# Substitutions in a minibinder against ParA

The target was the plasmid partitioning protein ParA from the Pseudomonas syringae group, and the sequence used may represent a single domain of it. The modelled site lay across several β-strands and their neighbouring loops. All structures and effects described here came from computational prediction, not from measurement.

Target sequence: MSLHLCRIVDGELWIKSQRVCMPYPVDTFLLSGGKVLIRLEPSAGKVFNRNIFAILMTGEVLWQIDESPHGTQADKPFISLCCDDNDQIVVGCWNGVTYAVDAENGEIRVIQFDK

Starting minibinder, 94 residues: SNSRGETVRIMQKLQIILRILKYIAREKREGKLTEEDEKKLEEVIKELNEVIEIIQRVKRGKEILAQYADELIFALNELGLYEIASKLKKIAEN

Co-folded model of the target and the binder:
């Protein structure tokens, strides 16, 4: 599917000519399995840990990522959103933990602890 | 055989580096740049140089770099860091 059908303009996601409304600015996106994955950058002082969404090409939200169960702080949004060579979705958290994300439902599992 | 983990790690580093550069560039535009920001900028540029060296040896390095290059170059030029911006441009074009 085509990368140029999706773009971010002033923190807003566009799929073709349709604007997809999000509660915070969209920082980055990637295409995976016919879906648009996005990471939101919450406003300073706001706690919004489930800041990754999968969006269908229709603009409909398929899933919102699970919250990280690790770390002692309340404010722990995901800080990176990547896709590896095998189309595995990989997200990083401030606490140094890296997770694989289930492409169909947004469930996470640990794949690496960094110290 | 270890390229899968290295690819993701490099992408994560580039996303974090870019976010920090954009933040510092905004602070500079608003006249709010602190000594702490300048120290952080030095650290981020050191890390960016290390990533540039690694990315030239990674299997999909050019493809990965192309994804972030325009934003990195824009942020670096806004910060007056023309030499490293030019280096990135040459690597991304080759």
């Amino acid at each position: 599917m085509s990368l140029h059908l999706c773009r971010i303009v002033d923190g807003e996601l566009w799929i073709k000519s349709q604007r997809v409304c999000m509660p915070y600015p969209v920082d980055t996106f990637l295409l995976s399995g016919g879906k648009v994955l996005i990471r939101l950058e919450p406003s300073a002082g706001k706690v919004f840990n489930r800041n990754i969404f999968a969006i269908l090409m229709t603009g409909e939200v398929l899933w919102q990522i699970d919250e990280s169960p690790h770390g002692t702080q309340a404010d722990k949004p995901f800080i990176s959103l990547c896709c590896d060579d095998n189309d595995q979705i990989v997200v990083g958290c401030w606490n140094g933990v890296t997770y694989a994300v289930d492409a169909e439902n947004g469930e996470i599992r640990v794949i690496q602890f960094d110290k | 055989s270890n390229s899968r983990g290295e690819t993701v790690r490099i992408m994560q580093k580039l996303q974090i580096i870019l976010r920090i550069l954009k933040y510092i560039a905004r602070e500079k535009r608003e006249g709010k740049l602190t000594e702490e920001d300048e120290k952080k900028l030095e650290e981020v540029i050191k890390e960016l140089n290390e990533v540039i060296e690694i990315i030239q040896r990674v299997k999909r390095g050019k493809e990965i770099l192309a994804q972030y290059a325009d934003e990195l170059i824009f942020a670096l030029n806004e910060l007056g860091l023309y030499e490293i911006a030019s280096k990135l441009k040459k690597i991304a074009e080759n």

Each mutant was made from the best design so far, called the template, and compared with it.

## 1. Positions 16, 58 and 75

Lysine in place of Ile16, isoleucine in place of Val58 and leucine in place of Ala75 were together predicted to leave binding about the same. These positions lay in the binder's first helix, a loop and the third helix, respectively. Neither the starting design nor the mutant could be placed reliably on the target, so there were no contacts to compare. The starting design remained the template.

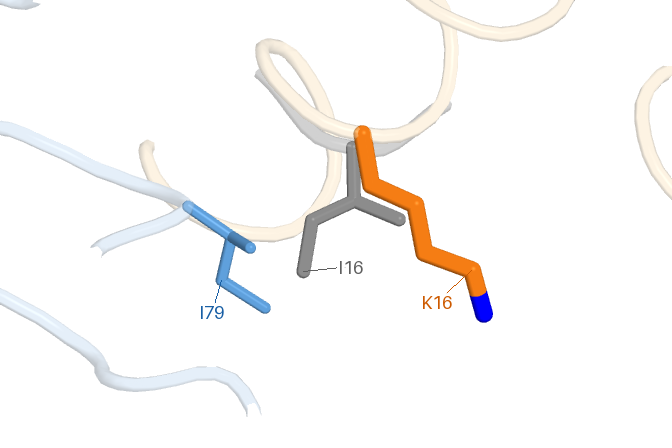
Lysine in place of Ile16 near target Ile79, with the old side chain in gray, the new one in orange and the target residue in blue. Each close-up shows one of several predicted models, with close polar atoms joined by dashes; a bond that most other predictions lack is treated as absent in the text.

## 2. Position 4

Lysine in place of Arg4 was expected to enhance affinity. The binder now took up a defined position, with Lys4, in its first helix, just grazing target Asn86. Lysine kept the positive charge on a smaller end group, but so faint a contact did not explain the gain. This mutant became the template.

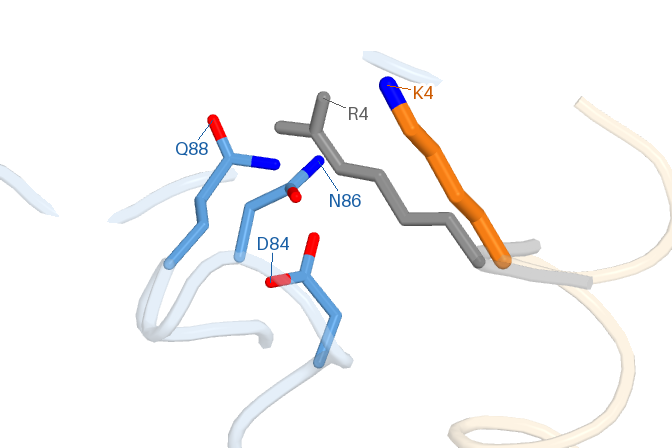
Lysine in place of Arg4, with target Asp84, Asn86 and Gln88.

## 3. Positions 12, 19 and 22

A mutant with glycine in place of Gln12, proline in place of Arg19 and arginine in place of Lys22 was predicted to diminish binding. In the template's first helix, Gln12 had rested against target Ser80 and hydrogen-bonded to it. Binder Arg19 had formed a salt bridge with target Asp27 and a hydrogen bond to the backbone of target Ile79, while binder Lys22 had only brushed that aspartate.

The mutant had no dependable placement and was dropped. Glycine and proline could not supply those side-chain bonds, and both tend to destabilize helices, though no single substitution could be blamed.

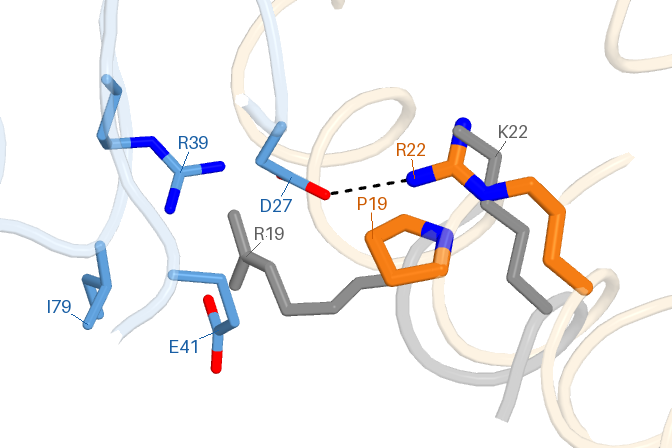
Proline in place of Arg19 and arginine in place of Lys22, with target Asp27, Arg39, Glu41 and Ile79.

## 4. Position 2

With glutamine in place of Asn2, predicted affinity was essentially unchanged. Neither amide, in the loop at the binder's N-terminus, kept a lasting contact with the target, so the extra methylene presumably had little to act on. The template kept Asn2.

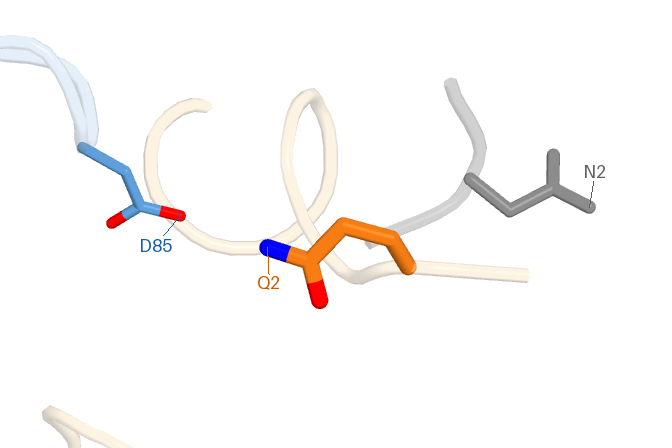
Glutamine in place of Asn2, with target Asp85 and the old binder overlaid on the new pose.

## 5. Positions 8, 15 and 19

Tyrosine in place of Val8, isoleucine in place of Gln15 and histidine in place of Arg19 were expected to reduce affinity sharply. Along the template's first helix, Val8 had nestled against target Cys82, Asp84 and Val90. Binder Gln15 had hydrogen-bonded to the backbone of target Leu81, and binder Arg19 had engaged target Asp27 and Ile79.

No reliable complex emerged for the mutant. Tyrosine may have been too bulky, isoleucine had no side-chain hydrogen bond to offer, and histidine was shorter than arginine and probably uncharged. Their separate effects were unresolved, and none was kept.

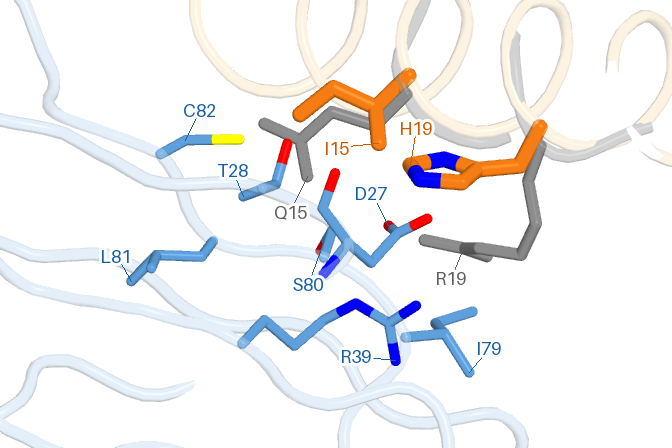
Histidine in place of Arg19 and isoleucine in place of Gln15, overlaid on the template's pose, with target residues including Asp27, Arg39, Ile79 and Leu81.

## 6. Positions 4, 7 and 12

Asparagine in place of Lys4, arginine in place of Thr7 and phenylalanine in place of Gln12, all in the first helix, were predicted to boost binding greatly. Where the lysine had hardly reached the target, Asn4 hydrogen-bonded to target Asp84 and the backbone of Asp85, fitting against both and against target Phe113. Binder Thr7 had touched and hydrogen-bonded to target Asp85, whereas the arginine formed a salt bridge with it. Binder Phe12 gave up the hydrogen bond to target Ser80 but spread over target Ser80, Cys82, Val90, Val91, Gly92 and Thr98.

Elsewhere, binder Val8 gained contact with target Phe113, and binder Gln67 lost a hydrogen bond to the backbone of target Phe29. The aromatic ring plausibly suited the largely nonpolar strand surface, and the amide and positive charge the aspartates, but the credit belonged to the set. All three were carried into the new template.

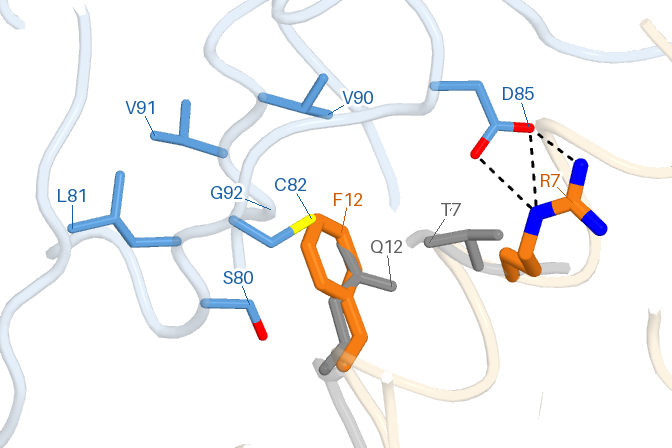
Phenylalanine in place of Gln12 and arginine in place of Thr7, with target residues including Ser80, Cys82, Asp85 and Val90.

## 7. Position 7

Phenylalanine in place of Arg7 was expected to reduce affinity substantially. The ring lay against target Asp84 and Asp85, but the salt bridge to Asp85 was gone. Binder Asn4 also lost its packing against target Asp85 and Phe113, and binder Arg19 lost a salt bridge that it made to target Glu41 in the template. A new contact between binder Val8 and target Val90 did not compensate. This acidic patch apparently preferred a positive charge to nonpolar bulk, and Arg7 stayed.

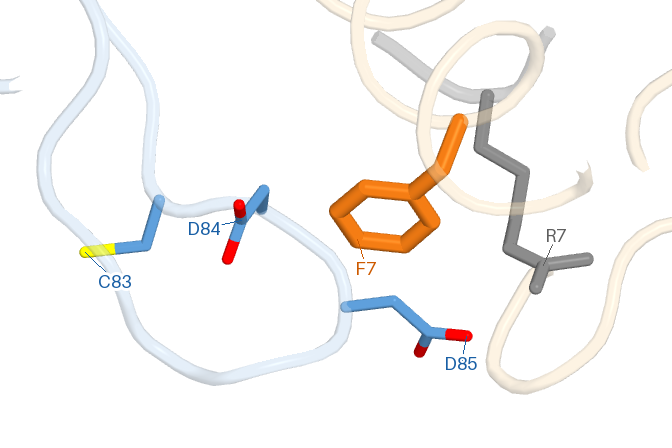
Phenylalanine in place of Arg7, with target Cys83, Asp84 and Asp85.

## 8. Positions 4, 11 and 16

Combining tyrosine in place of Asn4, lysine in place of Met11 and arginine in place of Ile16 was predicted to diminish binding markedly. Binder Tyr4 lay against target Thr98, Ile111 and Gln112, without the asparagine's hydrogen bonds. Binder Lys11 kept methionine's contact with target Cys82 and added a hydrogen bond to the backbone of target Cys83. Binder Arg16 lost isoleucine's light touch on target Ile79 and Ser80.

Binder Val8 also parted from target Phe113, and the salt bridge from binder Arg19 to target Asp27 disappeared. Losses so widely spread suggested a poorly seated helix, and the template was retained.

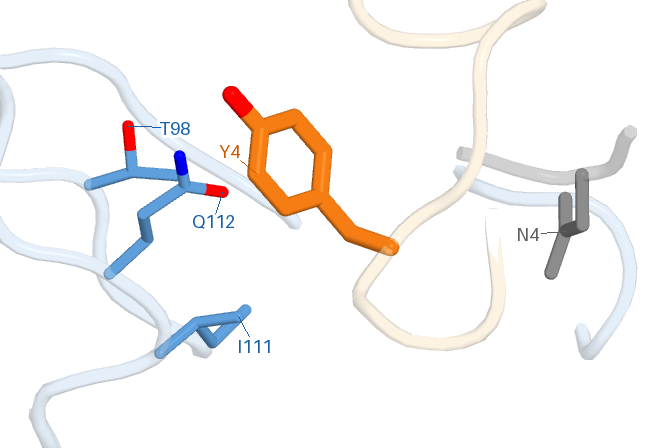
Tyrosine in place of Asn4, with target Thr98, Ile111 and Gln112 and the old binder overlaid on the new pose.

## 9. Position 1

Arginine in place of Ser1 was expected to reduce affinity. Neither residue at the tip of the binder's N-terminal loop held a steady contact, although binder Arg7 gained packing against target Asp85. The contacts did not account for the decline, and Ser1 was kept.

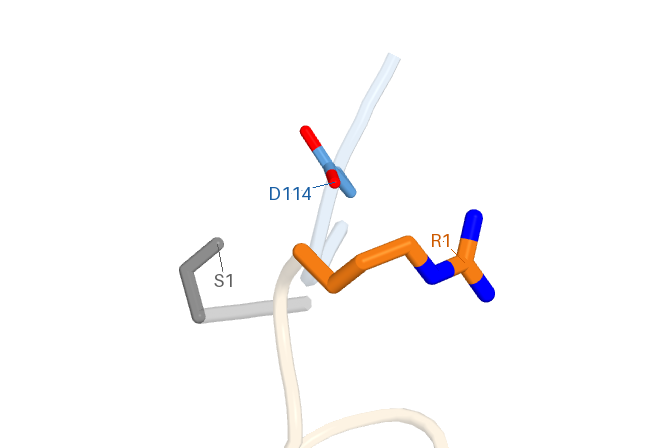
Arginine in place of Ser1, with target Asp114 and the old binder overlaid on the new pose.

## 10. Position 2

Predicted binding diminished with tyrosine in place of Asn2. In this template the loop asparagine had skimmed target Phe113 and Lys115, whereas tyrosine found no lasting partner. Binder Arg7 again gained packing against target Asp85. Such small changes left the cause uncertain, and the mutant was set aside.

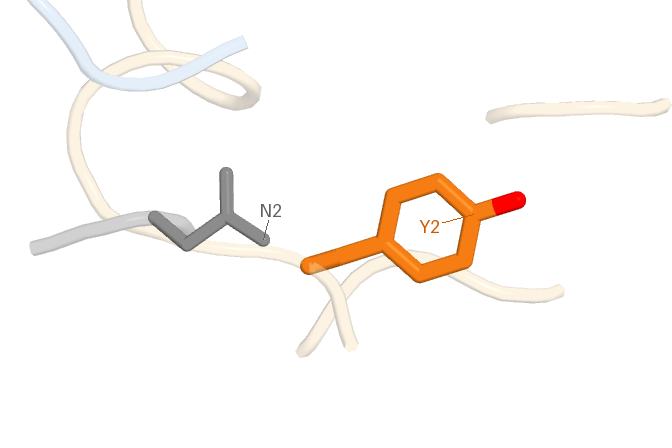
Tyrosine in place of Asn2, with the old binder overlaid on the new pose and no target residue near enough to draw.

## 11. Positions 2, 4 and 19

Glutamate in place of Asn2, aspartate in place of Asn4 and methionine in place of Arg19 were expected to reduce affinity severely. The binder no longer settled into a clear position. Aspartate would have put a negative charge where the asparagine had bonded to target Asp84 and Asp85, and methionine could not reproduce the arginine's salt bridges to target Asp27 and Glu41. Each substitution made the binder more negative, probably a poor match for this acidic surface. None was carried forward.

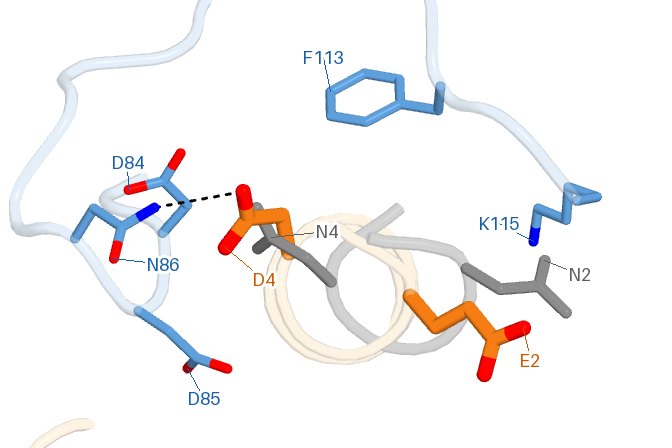
Aspartate in place of Asn4 and glutamate in place of Asn2, with target Asp84, Asp85, Asn86, Phe113 and Lys115.

## 12. Positions 3, 7 and 11

Together, asparagine in place of Ser3, lysine in place of Arg7 and lysine in place of Met11 were predicted to diminish binding greatly. In the template's first helix, Ser3 had grazed target Asp85, the arginine had formed a salt bridge with it, and the methionine had covered target Cys82. The mutant's placement was too uncertain to read contacts from. Lysine may have matched arginine's geometry poorly at position 7, or brought an unwelcome charge to position 11. The template stood.

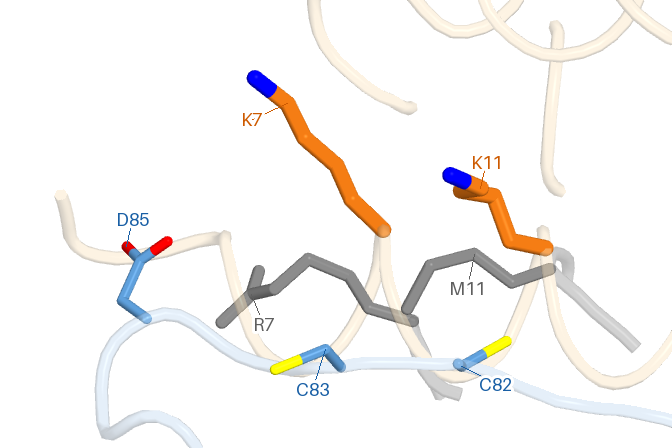
Lysine in place of both Met11 and Arg7, with target Cys82, Cys83 and Asp85.

## 13. Position 1

Histidine in place of Ser1 made no appreciable difference to expected affinity. Serine had lacked a steady partner, and histidine only flanked target Lys115 lightly, presumably too loosely to matter. The substitution was not adopted.

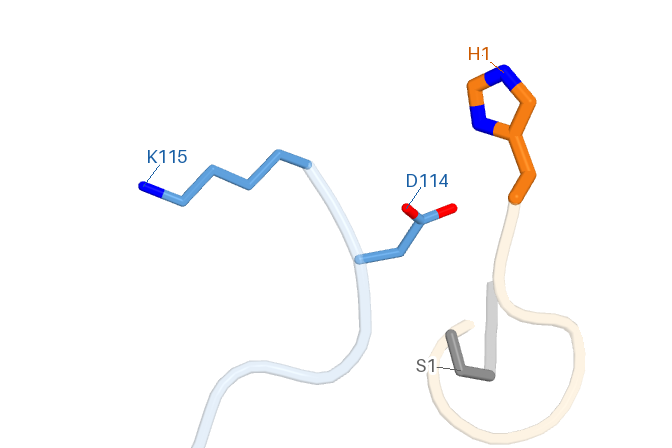
Histidine in place of Ser1, with target Asp114 and Lys115 and the old binder overlaid on the new pose.

## 14. Position 16

Leucine in place of Ile16 was expected to reduce affinity steeply. The isoleucine had lightly touched target Ile79 and Ser80, while leucine held no steady contact. One helical turn away, binder Arg19 gained packing against target Ile79 but lost its salt bridge to target Asp27. Binder Asn4 lost contact with target Phe113, and binder Arg7 gained packing against target Asp85.

Since the two side chains are isomers, shape seemed the likely cause, with isoleucine's branching perhaps helping to seat the helix. Ile16 was retained.

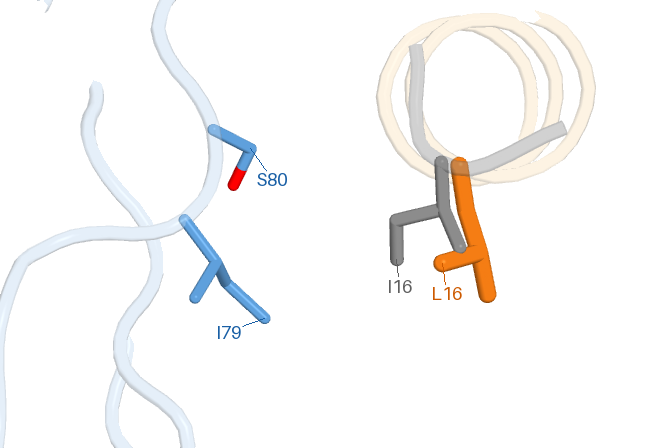
Leucine in place of Ile16, with target Ile79 and Ser80.

## 15. Position 11

Isoleucine in place of Met11 was predicted to boost binding. Like methionine, it rested on target Cys82, and the neighbouring binder Phe12 now reached target Leu81 as well. The shorter, less flexible side chain may have let the helix fit more snugly against the strand. This mutant became the template.

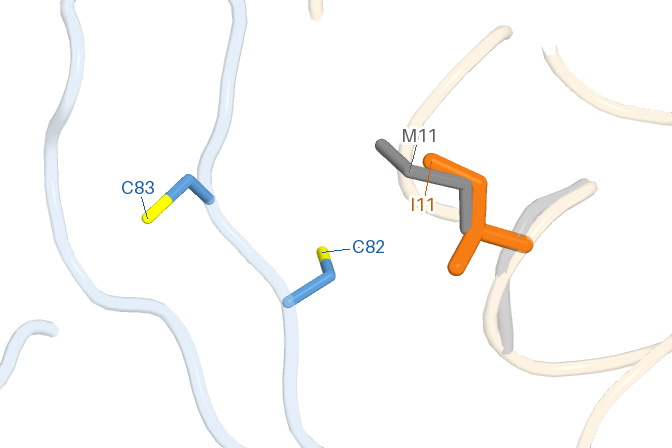
Isoleucine in place of Met11, with target Cys82 and Cys83.

## 16. Position 19

With glycine in place of Arg19, expected affinity was greatly reduced. The salt bridges to target Asp27 and Glu41 vanished, as did the hydrogen bond to the backbone of target Ile79. Glycine scarcely reached that isoleucine, and the binder sat differently on the target. The arginine had apparently served as an anchor despite the like charge of nearby target Arg39, and it was kept.

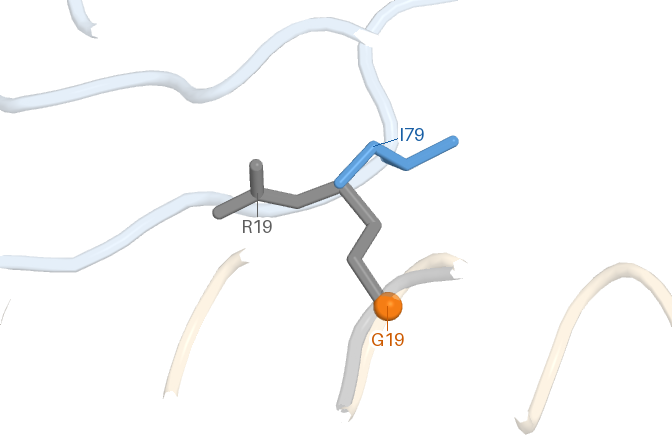
Glycine in place of Arg19, with target Ile79 and the old binder overlaid on the new pose.

## The final design

Mutant 15 was the best design overall and was predicted to bind far better than the start, with a confidently modelled interface. It carried asparagine in place of Arg4, arginine in place of Thr7, isoleucine in place of Met11 and phenylalanine in place of Gln12.

Final sequence: SNSNGERVRIIFKLQIILRILKYIAREKREGKLTEEDEKKLEEVIKELNEVIEIIQRVKRGKEILAQYADELIFALNELGLYEIASKLKKIAEN

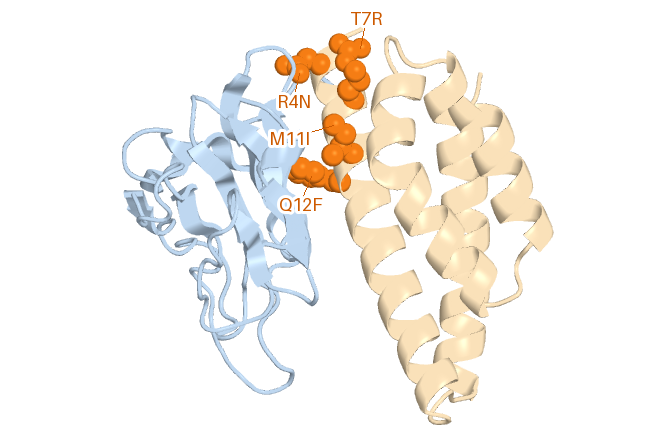
The whole final complex, with the target in pale blue, the binder in pale orange and the side chains that differ from the start as orange spheres.

## What the predictions favored

The favored binder presented one helix with a largely nonpolar middle and polar or positive ends. In the middle, Val8, Ile11 and the aromatic Phe12 gathered around target Cys82, with the ring extending to target Val90, Val91 and Gly92. The amide of binder Gln15 bonded to the backbone of target Leu81, and the β-branched binder Ile16 rested on target Ile79.

At one end, the predictions favored a small neutral amide at binder position 4 and arginine at position 7, facing target Asp84 and Asp85. Arg60, in a binder loop, also paired with target Asp85. At the other end, they favored arginine at position 19, reaching target Asp27 and Glu41. Single substitutions supported the binder's Arg7, Ile11, Ile16 and Arg19, whereas the case for Asn4, Val8, Phe12 and Gln15 rested on contacts and combined substitutions, and Arg60 was never varied.

The predictions argued against removing the positive charge at binder position 7 or 19, against even the conservative leucine at 16, and against arginine at 1 or tyrosine at 2. Less directly, they disfavored acidic residues near the target's aspartates, lysine at 11, and helix-breaking residues along the binding face.